# Shaping a minibinder against a sorting nexin

The target is the sorting nexin protein WASP-binding domain-containing protein from Euteleostomi.

Target sequence: MEWKTGKRKAEKDELAGSMIFFTMEPEAPDLDLIEVEQKCEAVSRFTKSMDDGVKDLLNVGQEHWKRCTGPLPKEYQKIGKALQNLSLVFSTSGYQGETDLNNAITEAGKTYEAIANLVEEQPKKDLHYLMETNHEYKGFLSCFPDIISAHKAAIEKVKESDKLVATSKITQQDKLNMVKRVSTMSFALQAEMNHFHSNRIYDYNSVIRLYLEQQIEFYETIAEKLKQALGRFPVM

Starting minibinder sequence: SFREEVREILEAIRKARKKGKDGSAEIFLLTMRLMYILRKNRDDPDFKEVIEELRELAKELARDGDEKLYYAIKFIIRRFDR

All structures and binding effects described here are computed predictions that no experiment has tested.

## Helix 4 and the target surface beneath it

The first design carries K74R, and its predicted binding is far stronger than that of the starting sequence, which cannot be placed reliably on the target. Arg74, on helix 4 of the binder, forms salt bridges with the target's Glu132 and Glu136 and rests against the latter. Lysine is also positive, so the advantage probably comes from arginine's broad guanidinium group, which is better shaped to span neighboring carboxylates. This design becomes the parent sequence.

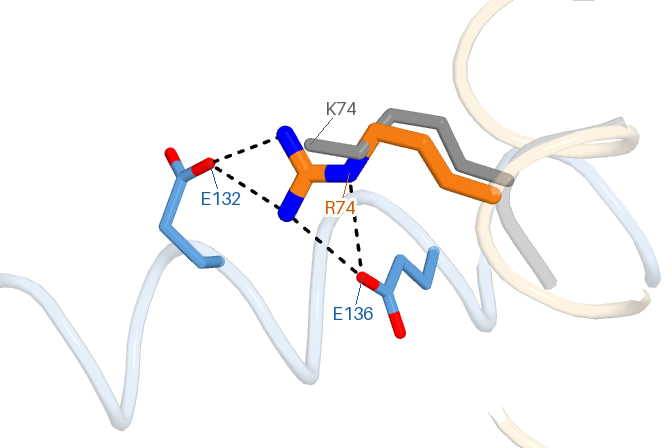
K74R beside target Glu132 and Glu136, with the old side chain in gray, the new one in orange and target residues in blue. Only one of the repeated predictions is pictured each time, with dashes for its possible hydrogen bonds; a bond that most other predictions lack is treated as absent in the text.

With F75M/R79L, the design ranks far lower. In the parent sequence, binder Phe75 lies against the target's Glu136, Tyr137, Phe140 and Phe196, while binder Arg79 touches target Asn199 and pairs with Asp203. Met75 no longer reaches Phe196, and Leu79 cannot form the salt bridge. The binder shifts, and its Arg78 trades a hydrogen bond to target Thr133 for a salt bridge with Asp203. Either mutation could be responsible, and neither is kept.

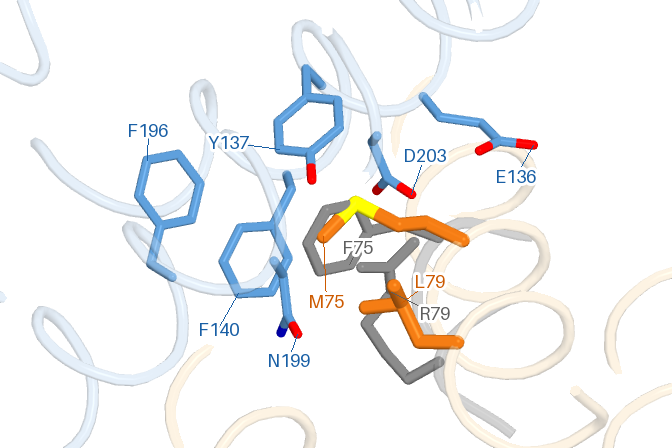
F75M/R79L with target Glu136, Tyr137, Phe140, Phe196, Asn199 and Asp203.

F75Y leaves predicted binding about the same. The binder's new tyrosine stays against target Glu136, Tyr137 and Phe140, giving up Phe196 but gaining a hydrogen bond to Asn199. As the pose adjusts, binder Phe28 moves from target Ser142 to Ile147, which binder Met32 releases. Gains and losses appear to balance, and the parent sequence keeps Phe75.

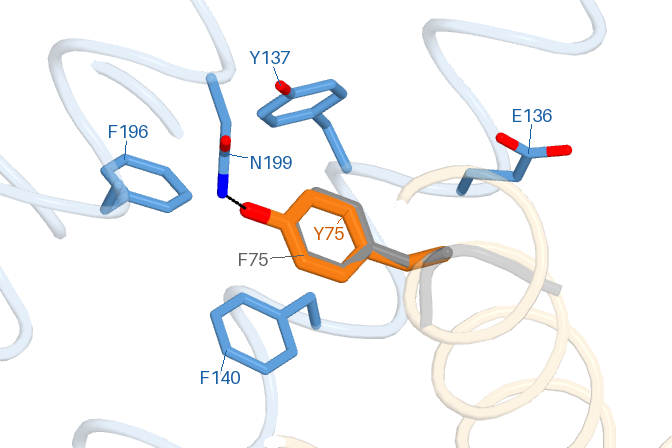
F75Y with target Glu136, Tyr137, Phe140, Phe196 and Asn199.

F75A comes out far behind in the prediction. The binder no longer has a dependable docking position. A methyl group cannot cover the surface around target Tyr137, Phe140 and Phe196, which suggests that the ring of binder Phe75 anchors this side of the interface.

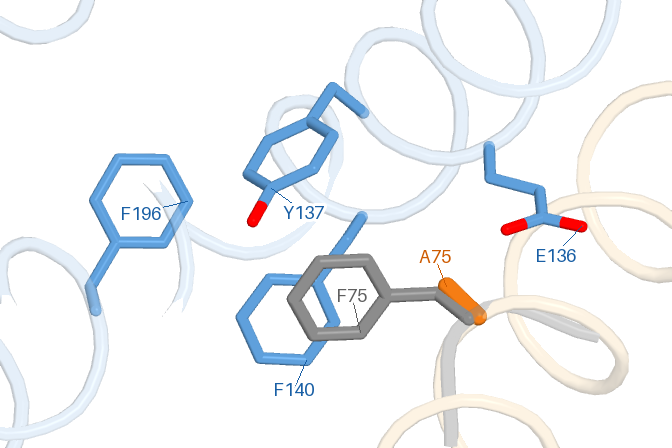
F75A laid onto the parent's pose, with target Glu136, Tyr137, Phe140 and Phe196.

## Helices 2 and 4 together

Predicted binding is much weaker for R39A/F75M. Arg39, on the binder's helix 2, normally forms a salt bridge with target Glu192 and leans on His195. The mutant docks differently, with Ala39 only grazing target Leu15 and Met75 lying on target Phe140 and Cys143. Both designs containing Met75 fare poorly, consistent with a need for an aromatic ring, but each has another mutation that could explain the loss. The parent sequence is unchanged.

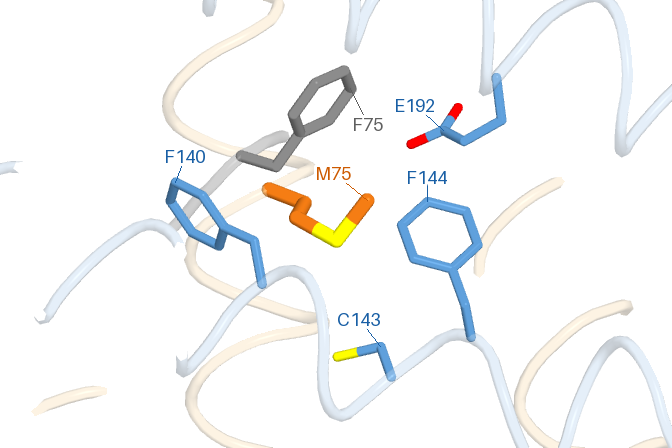
F75M with the old binder laid onto the new pose, near target Phe140, Cys143, Phe144 and Glu192.

M32F/R79Q comes out ahead in the prediction. On helix 2, binder Met32 touches target Phe140 and Ile147; Phe32 keeps these and also reaches Phe21, Phe144 and Glu192. On helix 4, binder Gln79 gives up the salt bridge with target Asp203 and hydrogen bonds to Asn199. The binder's Arg82 now pairs with Asp203 and rests on target Tyr202.

A broad ring plausibly fills the largely hydrophobic site better, while glutamine's amide suits its asparagine partner. The gain cannot be assigned to either alone, and both join K74R in the parent sequence.

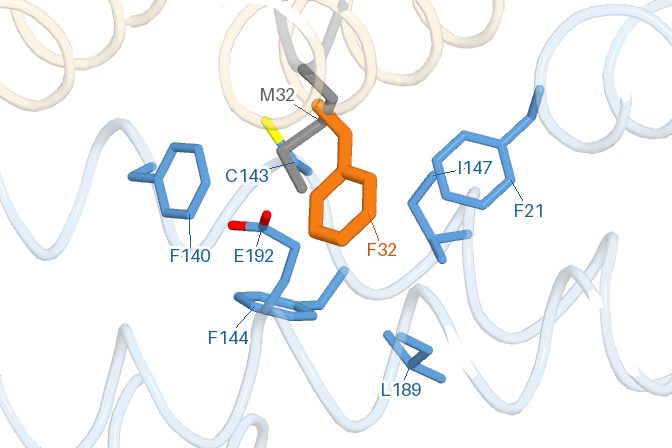
M32F among target Phe21, Phe140, Cys143, Phe144, Ile147, Leu189 and Glu192.

The E5D/Y36A design ranks about level with this new parent. Binder position 5, on helix 1, has no lasting contact with the target as either acid. Binder Tyr36 touches target Met24, whereas Ala36 touches Phe22. Neither change seems to matter much, and neither is carried forward.

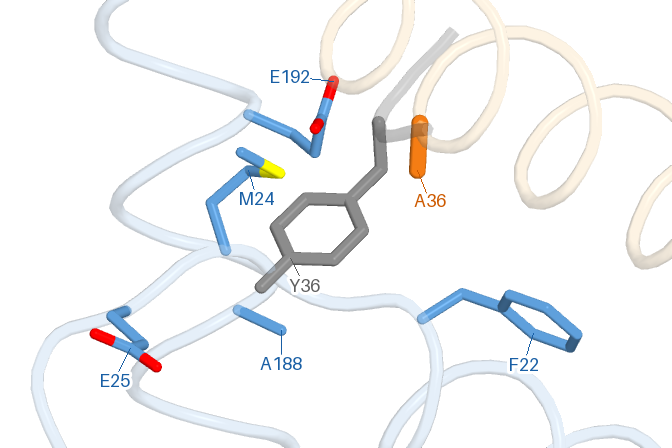
Y36A near target Phe22, Met24, Glu25, Ala188 and Glu192.

F75Y, now in the presence of Phe32 and Gln79, again makes little difference to predicted binding. This time binder Tyr75 retains all of phenylalanine's target partners, including Phe196, and adds the hydrogen bond to Asn199. An extra hydrogen bond need not help, perhaps because the hydroxyl must give up water to form it. Phe75 stays.

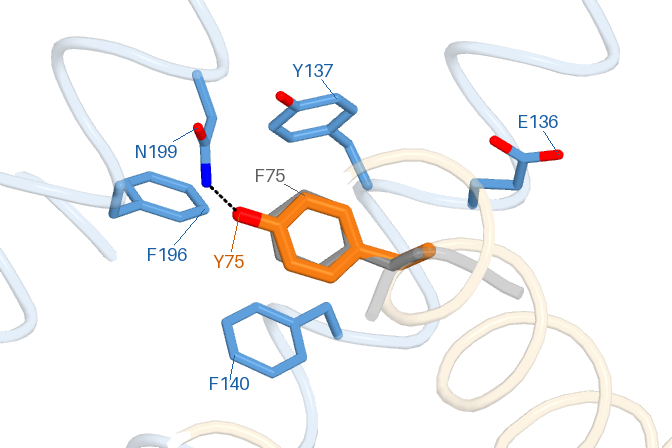
F75Y beside target Glu136, Tyr137, Phe140, Phe196 and Asn199.

## The middle of helix 2

F32N ranks far below the parent sequence. Where binder Phe32 nestles among target Phe21, Phe140, Phe144 and Ile147, the asparagine variant yields no trustworthy bound arrangement. A short polar amide is probably a poor match for these nonpolar side chains, covering less surface and finding few hydrogen bond partners.

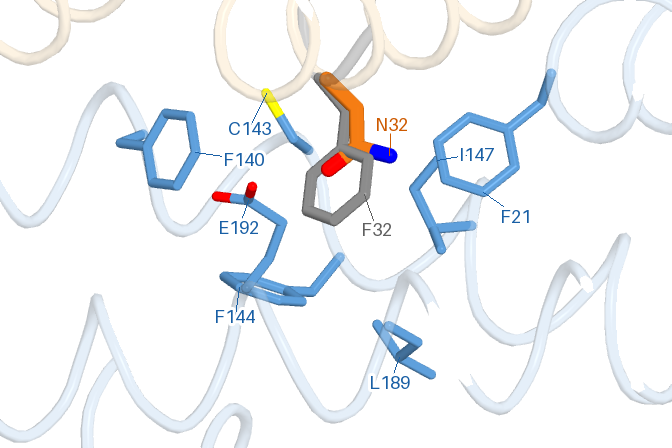
F32N laid onto the parent's pose, with target residues including Phe21, Phe140, Phe144 and Ile147.

One residue along, R33A leaves the prediction essentially unchanged. Neither arginine nor alanine at binder position 33 engages the target consistently. Consecutive helical residues point about 100 degrees apart, so a sensitive position can sit beside a tolerant one. The parent sequence retains Arg33.

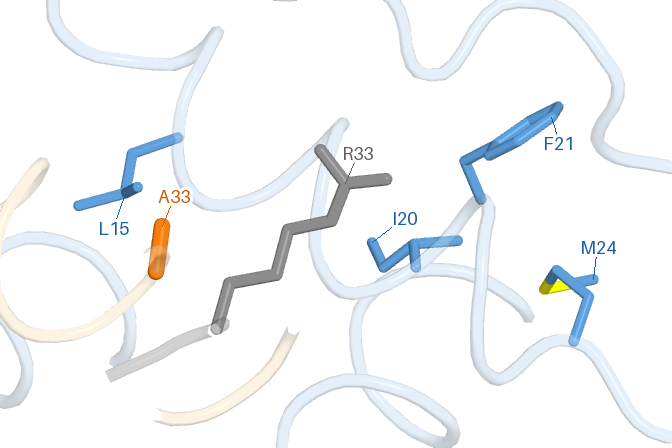
R33A with target Leu15, Ile20, Phe21 and Met24.

Y36A on its own ranks about the same as the parent. The contact between binder Tyr36 and target Met24 disappears, and alanine merely brushes target Glu192. The mutation is not kept, but it suggests that even a large side chain can touch the target while contributing little.

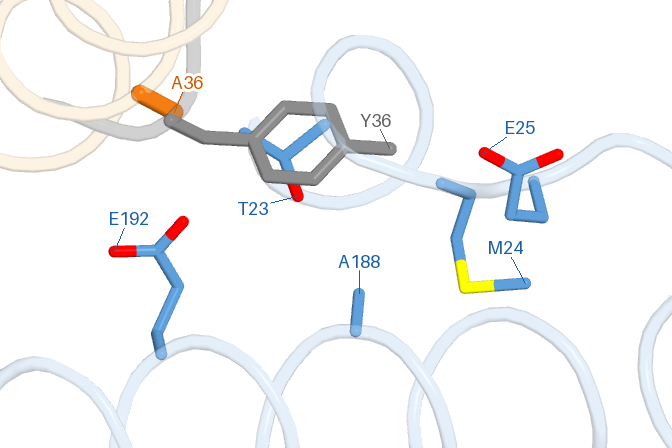
Y36A with target Thr23, Met24, Glu25, Ala188 and Glu192.

F32V makes predicted binding far weaker. In place of phenylalanine's extensive packing, binder Val32 scarcely reaches target Ile147. Binder Thr31 also loses target Cys143, and a new contact between binder Tyr36 and target Phe22 does not compensate. Hydrophobicity alone thus seems insufficient at position 32: valine lacks the reach of methionine or phenylalanine, and its branched shape is less suited to a helix.

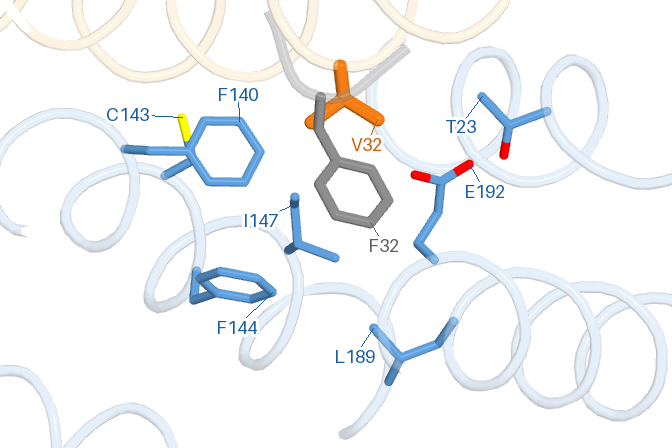
F32V with target residues including Phe140, Cys143, Phe144, Ile147 and Leu189.

## Around the target's Glu136

The Y71F/F75E design falls far behind in the prediction. In the parent sequence, binder Tyr71 lies against target His135 and Glu136, a helical turn from binder Phe75. With both mutations, no pose can be assigned with confidence. Glu75 is the likelier cause, since it replaces the ring with a negative charge near the target's own Glu136, although the loss of the Tyr71 hydroxyl is not tested separately.

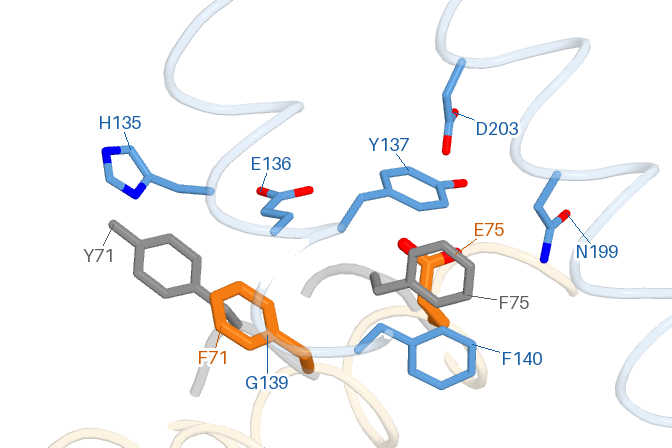
Y71F/F75E with target residues including His135, Glu136, Tyr137 and Phe140.

With R78K, predicted binding holds steady. Like arginine, binder Lys78 hydrogen bonds to target Thr133 and forms a salt bridge with Glu136, losing only the packing against Thr133. Either long, positive side chain appears adequate here, in contrast to binder position 74. Arg78 remains in the parent sequence.

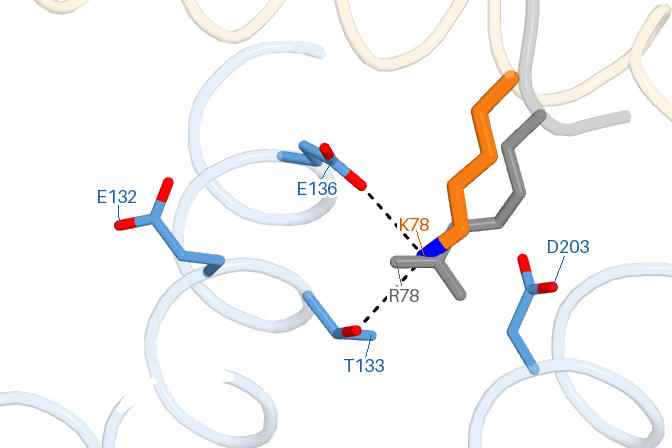
R78K with target Glu132, Thr133, Glu136 and Asp203.

## Helix 2 and the rim of the hydrophobic patch

L29K/F32P ranks much lower than the parent. Binder Leu29 rests on target Asp146 and Ile147, but in the shifted pose Lys29 only skims target Ser18. Binder Pro32 meets target Met19, Cys143 and Ile147 and misses the aromatic cluster. Meanwhile, binder Ala25 leaves Asp146, and binder Tyr71 picks up target Glu132. Proline may distort the helix as well as removing the ring, though the lysine could share the blame.

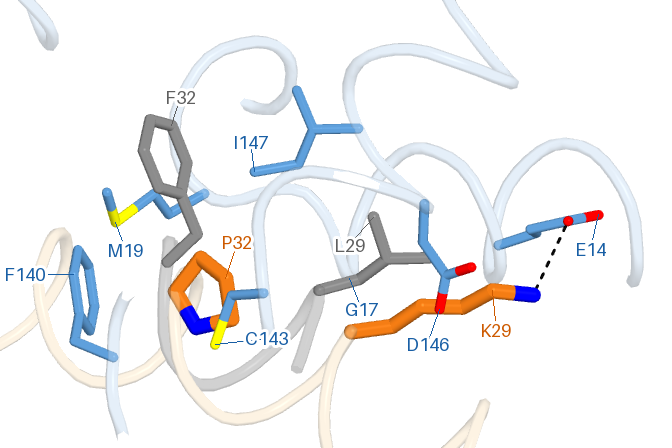
L29K/F32P with target residues including Met19, Phe140, Cys143, Asp146 and Ile147.

Y36H comes out roughly even in the prediction. Binder His36 exchanges tyrosine's contact with target Met24 for a hydrogen bond to Glu192, while binder Ala25 loses touch with target Asp146. Tyrosine, alanine and histidine all perform similarly, marking position 36 as tolerant. The parent sequence keeps Tyr36.

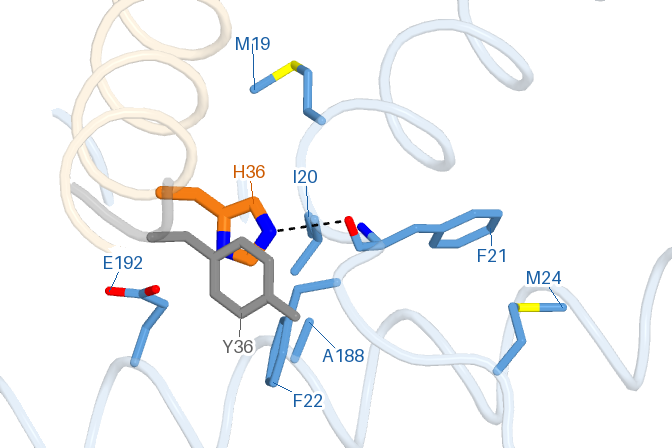
Y36H with target residues including Phe21, Phe22, Met24 and Glu192.

For F28K, predicted binding is stronger. Binder Phe28 lies against target Ser142 and Cys143. Lys28 preserves that packing and extends to target Asp146, forming a salt bridge. Lysine probably suits this more polar rim because its hydrocarbon stem can stand in for the ring while its charged tip meets the acid. The mutation is kept.

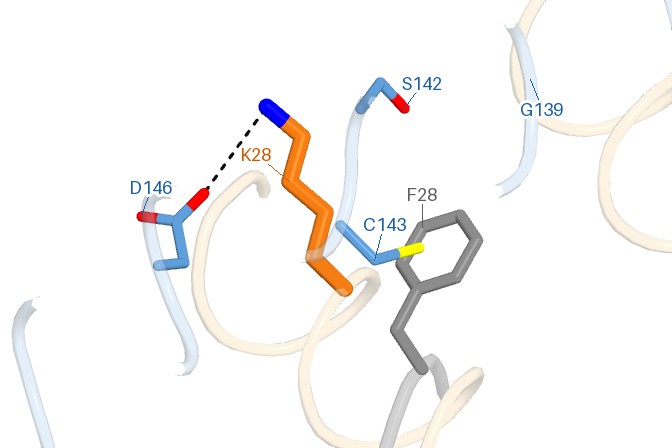
F28K with target Gly139, Ser142, Cys143 and Asp146.

## The whole interface

The best design combines F28K/M32F/K74R/R79Q. It ranks far higher than the starting sequence, and its interface is predicted with confidence.

Final sequence: SFREEVREILEAIRKARKKGKDGSAEIKLLTFRLMYILRKNRDDPDFKEVIEELRELAKELARDGDEKLYYAIRFIIRQFDR

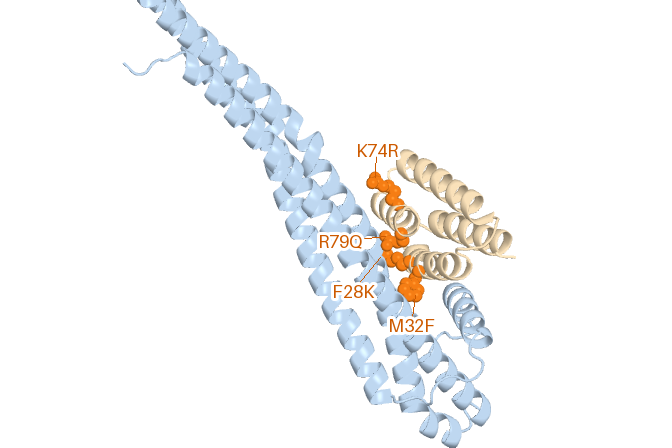
The final complex, with the target in pale blue, the binder in pale orange and the side chains that differ from the start as orange spheres.

The predictions favor a binder with large hydrophobic side chains at the center of the interface. Position 75 does best with phenylalanine or tyrosine against target Tyr137, Phe140 and Phe196. Position 32 favors a bulky residue such as phenylalanine, which in the final model sits against target Ile147, Leu189 and Glu192. The binder's Leu29, Thr31 and Met35 extend this packing, though none is tested alone.

Around that center, the predictions favor positive charges facing the target's acids: lysine at binder position 28 for Asp146, arginine at 74 for Glu132 and Glu136, and either at 78 for Glu136. Binder Arg39, Gln79 and Arg82 pair with target Glu192, Asn199 and Asp203 respectively, although their separate contributions are unknown. Binder positions 5, 33 and 36 tolerate the changes tried.

The changes to avoid, according to the predictions, are small or polar residues at binder position 32, loss of the aromatic ring at 75 and lysine in place of arginine at 74. Proline within helix 2 and an acid facing target Glu136 also look unfavorable, though each appears only alongside another mutation.